A protein surface made of a strand beside a helix poses a mixed chemical problem: a binder must satisfy backbone hydrogen-bonding groups while fitting against both nonpolar and charged side chains. The surface here belongs to an archaeal Clan AA aspartic protease, and its partner is a 77-residue minibinder. All structures are computed, and calculation, not measurement, decides whether a mutation helps binding, harms it or leaves it alone.

Target sequence: MNIVGGWKLDPQLQIFRIPVRISNPETKVTLVKYCIFDTGFTGYFGLDKESISLLNLPKIGRGKGVTVSGLIEYDNYNGIIEIVDQEQKAIIKILNKAIQQDDIKSGEIIPIQEFGIPIIGIKSICQISWVILSEREAIFILK

Starting binder sequence: MSKEEEEFVKIARELGERRVKKAKEIMNDEDAEVKPFLFYSKDGKILILRVKIFFTNGDVLFIDQEFGIENKKINIS

Backbone model:
């Protein structure tokens, strides 16, 4: 296994932020954005309303979730999601791994939740081998 | 650069400026830095204008416009 990407802990916010390339699957308009690494976010990816508007992502419907404050509804969109290196080249493409899907060709389009902040969720995180080295205050991707 | 390529770049720049203005308005970021790149596809049949918009918050937006040049006709999509 080799290190193919690495990022320092944000010293002010005490979070890891990972550079992600989000693309409109129809127009190819692409945004590179530093997104919060968060295993507590249940889905694939959350994105702020401004970024969704910039990309003009196609809307696919509405979802429902439960928070400590009650039930919420949120809009879902289609996108292509890639983690990139310092030169903004793709390291890993995130796949939609439906429970019974055997065809990976259609799996490149990821449901993105409108969430208010850009966030990488557990369904994306679990497709990748990560290591956190406390002495470096950094997170790394292994391949 | 040929005269046709020069005119082509001018038209592409004007269209790119409209998209850049809208992007700056959405992000409320008039200080965003814009860097254009112009290059041919590997087969030489398509001219690509790539605009990178570097927002002050660190986000980078990529917009590609492809123009067919074999027929001496500028097509905007």
């Amino acid at each position: 296994m080799n290190i193919v990407g690495g990022w320092k802990l944000d010293p002010q916010l005490q979070i890891f932020r990972i550079p992600v390339r989000i693309s409109n699957p129809e127009t190819k308009v692409t945004l590179v954005k530093y997104c919060i690494f968060d295993t507590g976010f249940t889905g694939y990816f959350g994105l702020d309303k401004e970024s969704i508007s910039l990309l003009n992502l196609p809307k696919i419907g509405r979802g429902k979730g439960v928070t400590v404050s009650g039930l919420i509804e949120y809009d879902n969109y289609n996108g292509i999601i890639e983690i990139v290196d310092q030169e903004q080249k793709a390291i890993i493409k995130i796949l939609n791994k439906a429970i019974q899907q055997d065809d990976i060709k259609s799996g490149e389009i990821i449901p993105i939740q409108e969430f208010g902040i850009p966030i990488i969720g557990i369904k994306s995180i679990c497709q990748i081998s990560w290591v956190i080295l406390s002495e470096r205050e950094a997170i790394f991707i292994l391949k | 650069m040929s005269k046709e390529e020069e005119e082509f770049v001018k038209i592409a720049r004007e269209l790119g400026e409209r998209r850049v203005k809208k992007a700056k308005e959405i992000m409320n970021d008039e200080d965003a830095e814009v860097k254009p790149f112009l290059f041919y596809s590997k087969d030489g049949k398509i001219l690509i204008l790539r605009v990178k918009i570097f927002f002050t918050n660190g986000d980078v937006l990529f917009i590609d416009q492809e123009f067919g040049i074999e027929n001496k006709k500028i097509n905007i999509s």

In the starting model, binder strand 3 pairs with the target strand through backbone hydrogen bonds, while helix 1 and strand 2 of the binder meet the target helix. Residues belong to the binder unless assigned to the target. Each mutant is made from and compared with the running best, initially the starting design.

I26V shortens a helix 1 side chain that rests against target E50, S53 and L54. The mutation is predicted to weaken binding. The mutant cannot be placed reliably on the target, so its contacts are unknown, but valine may be too short to reach the target helix.

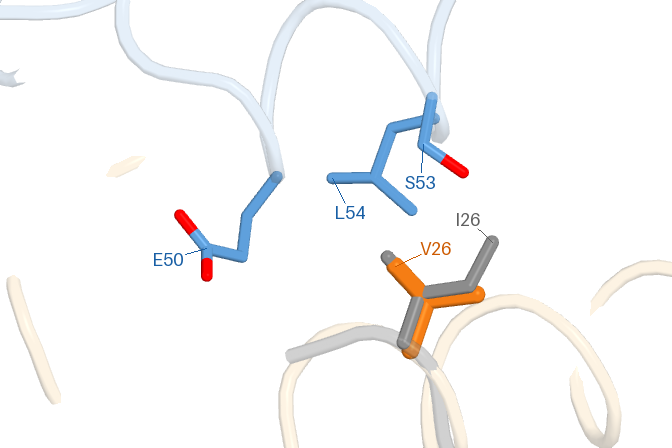
I26V beside target E50, S53 and L54, with the old side chain in gray, the new one in orange and target residues in blue. These views use one predicted model apiece and draw its polar contacts as dashes; the text counts only contacts that most of the models share.

A23V enlarges a helix 1 residue that only grazes target L54. Predicted binding is about the same, and the mutation is not kept. Valine also just brushes that leucine. Elsewhere, I26 loses its packing, while K52 gains hydrogen bonds to target Q88 and the backbone of target E87, and F62 meets target R21. These changes may offset one another.

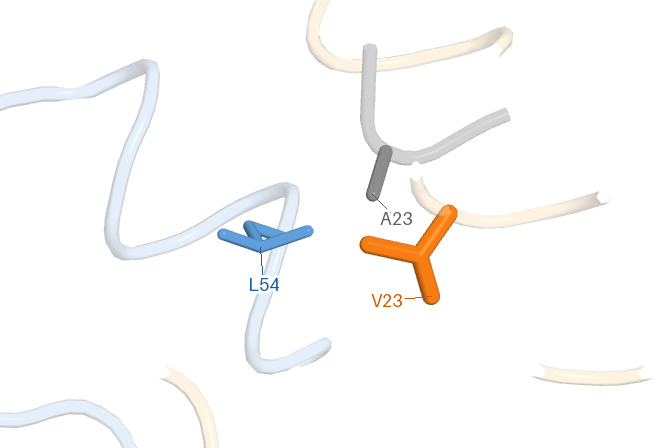
A23V shown with target L54.

F62T replaces a strand 3 phenylalanine that lies against target T30 and V32 and shares a backbone hydrogen bond with the former. It is predicted to strengthen binding greatly and becomes the running best. Threonine keeps the hydrogen bond without the packing. Further along, I63 now meets target V29, and D64 contacts target K28 and pairs with its backbone. Removing the bulky ring plausibly lets the strands pair over a longer stretch.

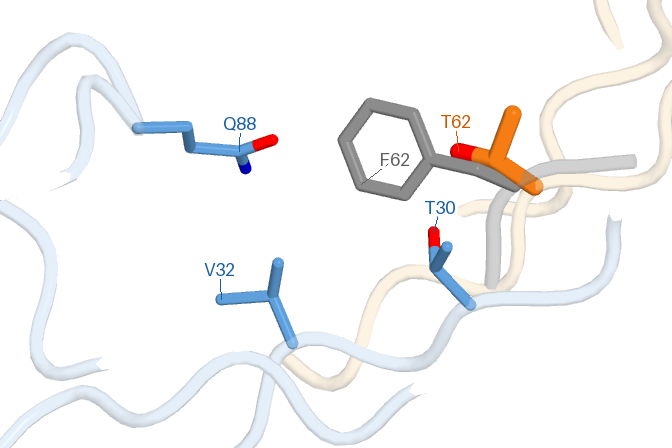
F62T with target T30, V32 and Q88.

S77P alters the binder's C-terminal loop residue, which has no consistent contact with the target. The calculation finds little difference, and serine stays. Proline makes no lasting contact either, so in this model the terminus appears to contribute little.

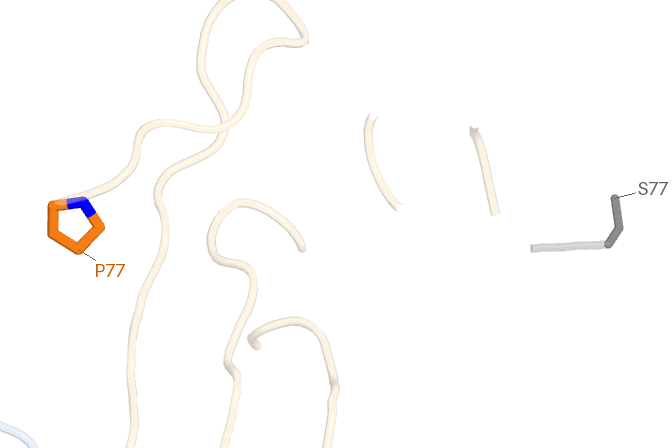
S77P, with the old binder superimposed on the new pose and no target residue near enough to draw.

I26H puts an imidazole ring in place of the helix 1 isoleucine that contacts target E50, S53 and L54. The mutant is strongly disfavored by the calculation. No dependable bound arrangement emerges, but a flat, polar ring is probably a poor substitute for an aliphatic group next to target L54.

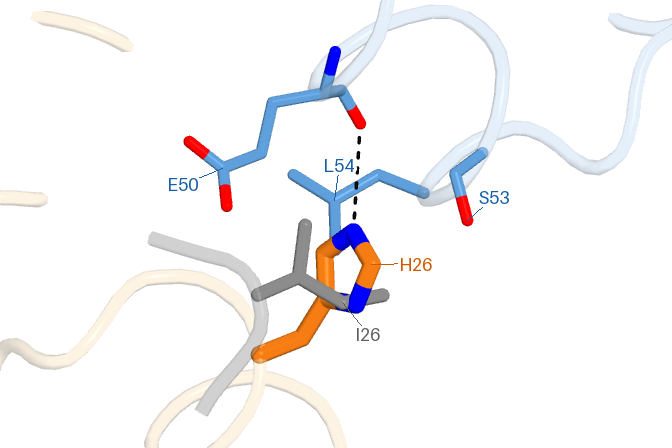
I26H with target E50, S53 and L54.

D59W replaces the strand 3 aspartate that lies against target K33 and forms a salt bridge with it. This mutant is expected to be a much weaker binder. Its position on the target is uncertain. Loss of the charge pair is a likely cause, and the bulk of the indole may add to it.

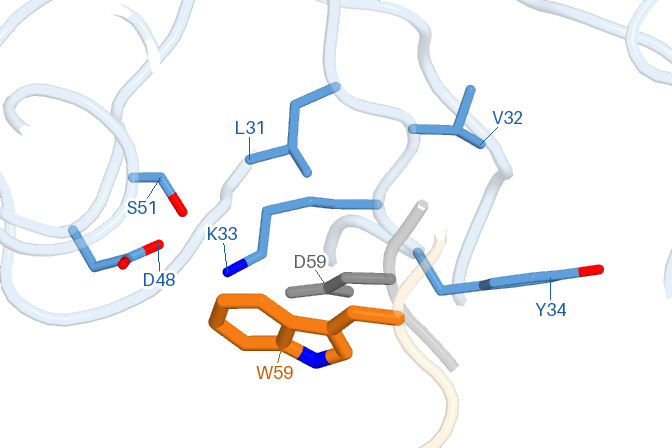
D59W among target L31, V32, K33, Y34, D48 and S51.

V60A trims a strand 3 residue whose backbone hydrogen-bonds to that of target V32. The mutation is predicted to impair binding. The hydrogen bond survives, so the contacts do not explain the result. Alanine's low preference for strand structure is one possibility.

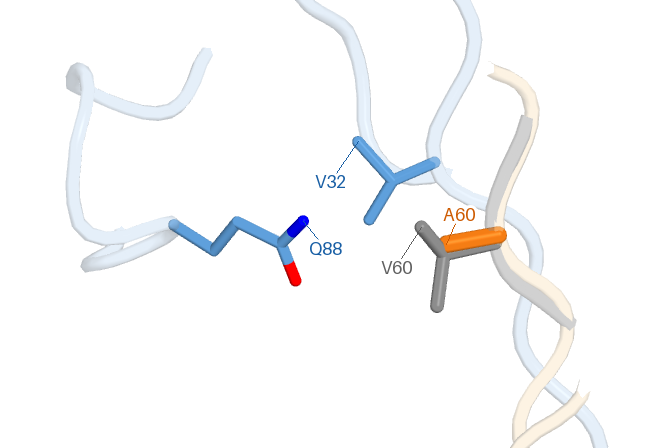
V60A with target V32 and Q88.

I26R brings a long, positively charged side chain to the helix 1 position that sits against target E50, S53 and L54. It is predicted to diminish binding sharply. Arginine still touches target L54 and hydrogen-bonds to the backbone of target S53, but the rest of the packing is gone. Together with valine and histidine, this suggests that the position needs both the reach and the nonpolar shape of isoleucine.

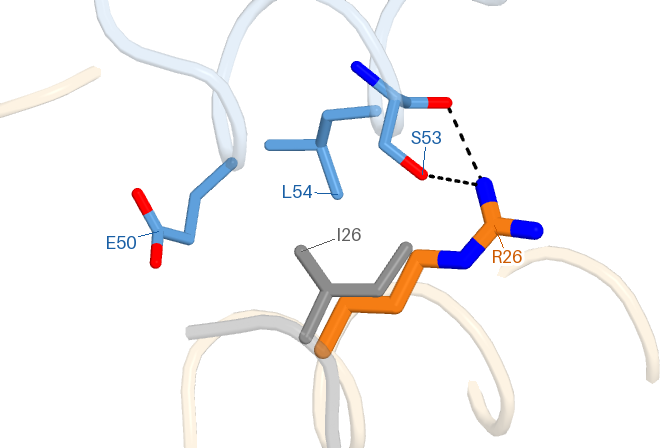
I26R beside target E50, S53 and L54.

D64N removes the charge from a strand 3 residue that touches target K28 and pairs with its backbone. Computed binding is essentially unchanged, and aspartate is retained. Asparagine has no persistent target contact, and I63 parts from target V29. These contacts therefore seem dispensable, which argues against longer strand pairing as the whole explanation for F62T.

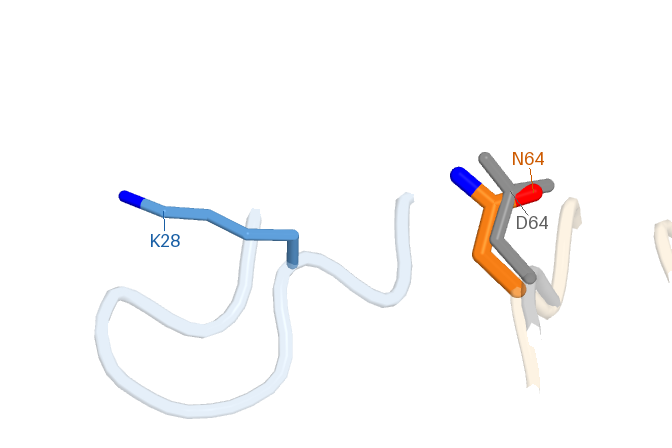
D64N with target K28.

G68D adds a side chain at a strand 3 position that does not steadily engage the target. The mutation is predicted to improve binding and joins F62T in the running best. Aspartate finds no regular partner on the target either, so contacts offer no explanation. Replacing a flexible glycine may steady the binder's strand.

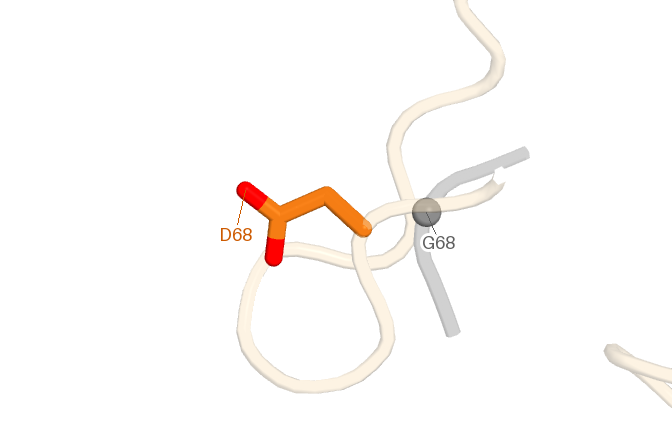
G68D, with no target residue close enough to show.

T62N exchanges one small polar residue for another where strand 3 hydrogen-bonds to the backbone of target T30. The mutation is neutral in the calculation, and threonine remains. Asparagine preserves the same bond, consistent with the idea that losing phenylalanine's bulk matters more than any feature specific to threonine.

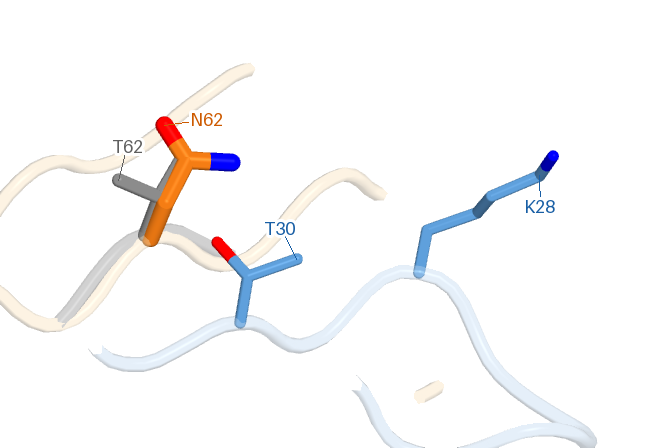
T62N with target K28 and T30.

A23Y places a large aromatic group on helix 1, where alanine scarcely reaches target L54. It is predicted to weaken binding severely. Tyrosine settles against that leucine and L61 gains contact with target V29, but I26 leaves target E50 and S53. Because A23V also disturbs I26 without a net penalty, that loss alone is not a sufficient explanation. The larger ring may wedge the helices apart while offering too little in return.

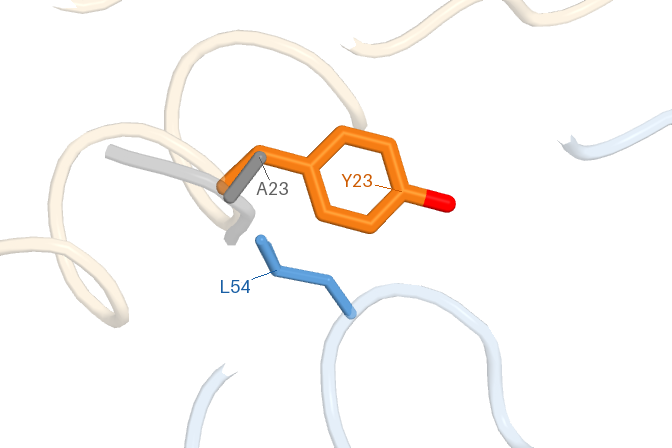
A23Y beside target L54.

L61W enlarges the strand 3 leucine that nestles against target L31 and L54. The mutant is heavily disfavored by the calculation. It yields no trustworthy model of the complex, although a reasonable inference is that tryptophan cannot fit between the target's strand and helix.

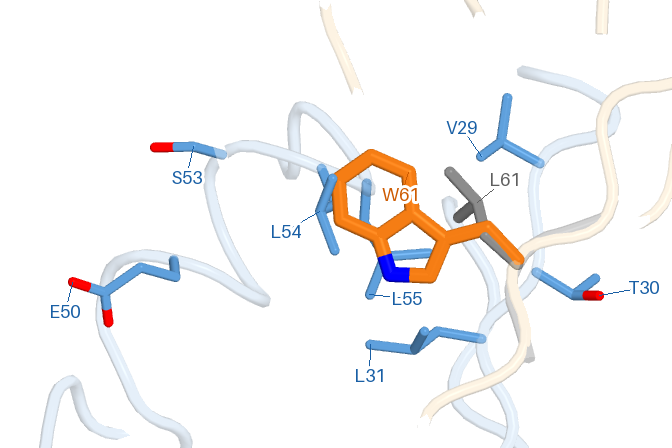
L61W superimposed on the earlier design's pose, with target residues including V29, L31, L54 and L55.

L61V shortens the same leucine, the one spanning target L31 and L54. The mutant is expected to be a far weaker binder. Valine reaches only target L31, and neither new D59 packing against that residue nor a salt bridge from E66 to target K28 compensates. Position 61 apparently needs enough length to reach both target leucines without the bulk of tryptophan.

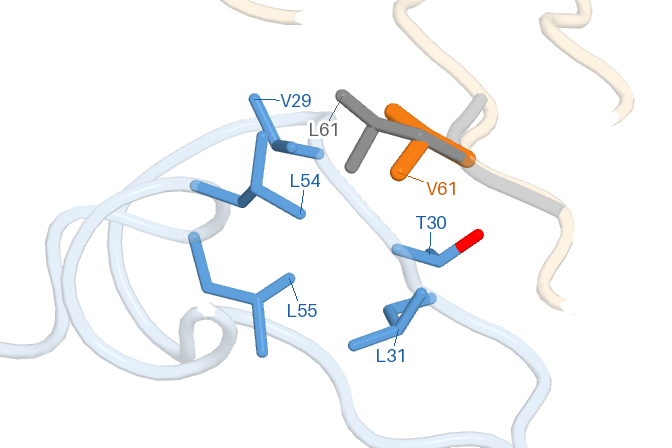
L61V with target V29, T30, L31, L54 and L55.

V60M lengthens the side chain of the strand 3 residue paired with the backbone of target V32. Predicted binding holds level, and the running best is unchanged. Methionine keeps the backbone bond and additionally touches target Q88, a contact that seems to bring little net benefit.

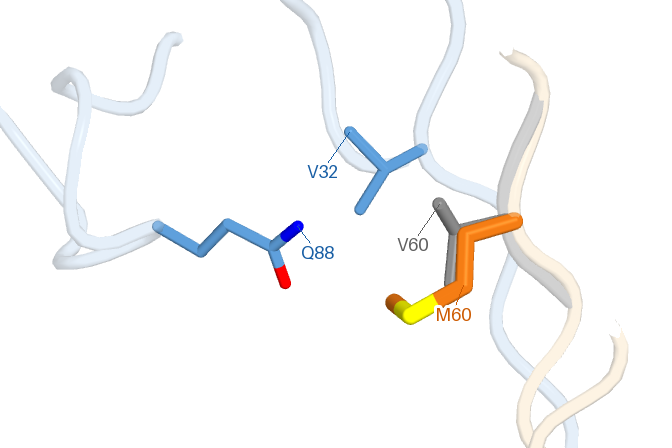
V60M with target V32 and Q88.

S77P is now made in the F62T/G68D background, where the terminal serine rests against target T27. Here it is predicted to boost binding and is carried forward. Proline contacts both target T27 and V29, and R19 in helix 1 gains a hydrogen bond to the backbone of target L54. The contrast with the earlier S77P mutant suggests that the rigid, nonpolar ring helps once the terminus lies against the target.

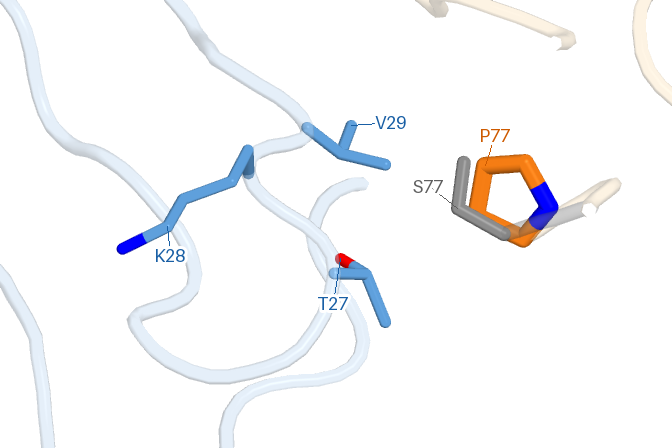
S77P with target T27, K28 and V29.

D59M substitutes an uncharged, flexible side chain for the strand 3 aspartate salt-bridged to target K33. It is predicted to impair binding greatly. Methionine lies against target L31 and K33, but the salt bridge disappears, as does the R19 hydrogen bond. With tryptophan also disfavored here, the negative charge is probably worth more than added nonpolar contact.

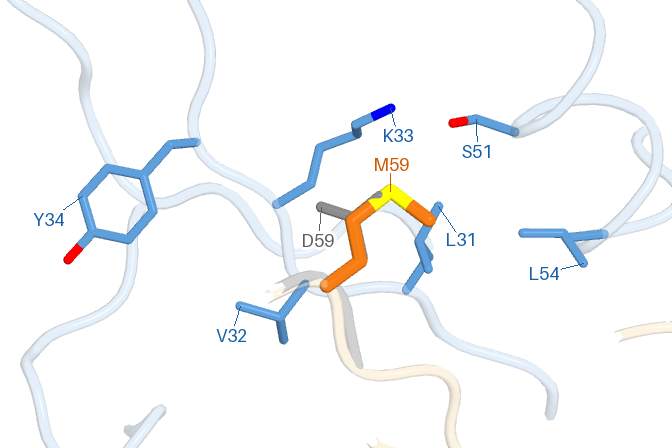
D59M among target L31, V32, K33, Y34, S51 and L54.

V60E introduces a charge where strand 3 bonds to the backbone of target V32. The calculation shows no clear preference, so valine stays. Glutamate maintains the pairing and adds a hydrogen bond to target Q88. Since valine, methionine and glutamate fare alike and alanine fares worse, a side chain larger than a methyl group may matter more than its polarity.

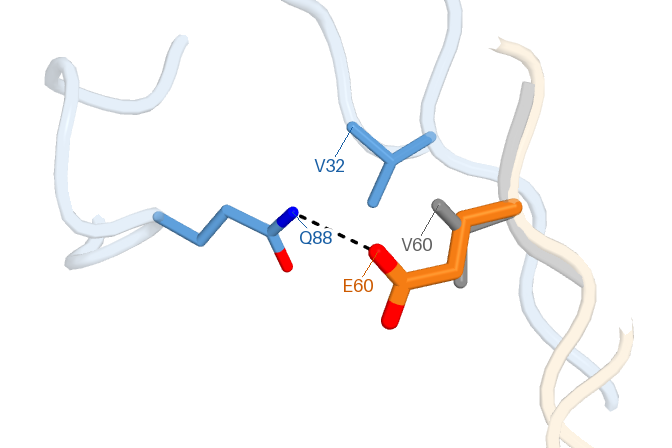
V60E with target V32 and Q88.

G58W adds an indole to a strand 3 glycine that is in marginal contact with target V32. Binding is expected to stay much the same, and the mutation is not adopted. Tryptophan likewise only skims that valine, presumably because its ring lies outside the interface.

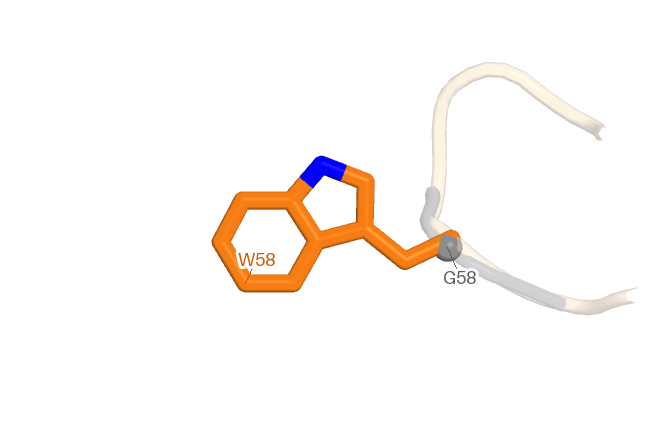
G58W, with no target residue near enough to be drawn.

The best design overall is F62T/G68D/S77P. It is predicted to bind far more strongly than the starting design, and its interface is modelled with confidence.

Final binder sequence: MSKEEEEFVKIARELGERRVKKAKEIMNDEDAEVKPFLFYSKDGKILILRVKIFFTNGDVLTIDQEFDIENKKINIP

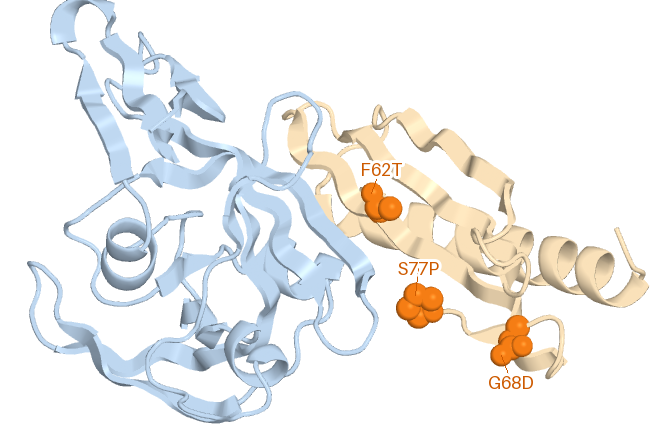
The final complex, with the target in pale blue, the binder in pale orange and side chains that differ from the start as orange spheres.

For this target, the predictions favor a binder strand that pairs with the backbone of target V32 and T30 through positions 60 and 62, next to a closely fitted nonpolar cluster of I26, M27, F55 and L61 around target L54. Isoleucine is preferred at 26, where it also covers target E50 and S53, and leucine at 61, where it also reaches target L31. Position 59 is best served by a negative charge facing target K33. A small polar residue such as threonine or asparagine suits position 62, while position 60 accepts valine, methionine or glutamate.

Outside this core, the calculations favor aspartate over glycine at 68, although it has no steady target contact. They also favor proline at 77 when the terminus can lie against target T27 and V29, an arrangement accompanied by a hydrogen bond from R19 to the target helix. They disfavor large aromatic residues at 23, 59, 61 and 62, shorter side chains at 26, 60 and 61, polar replacements at 26, and loss of the charge at 59. An added contact is not in itself a predicted gain, particularly when it comes at the expense of the salt bridge or the fit around target L54.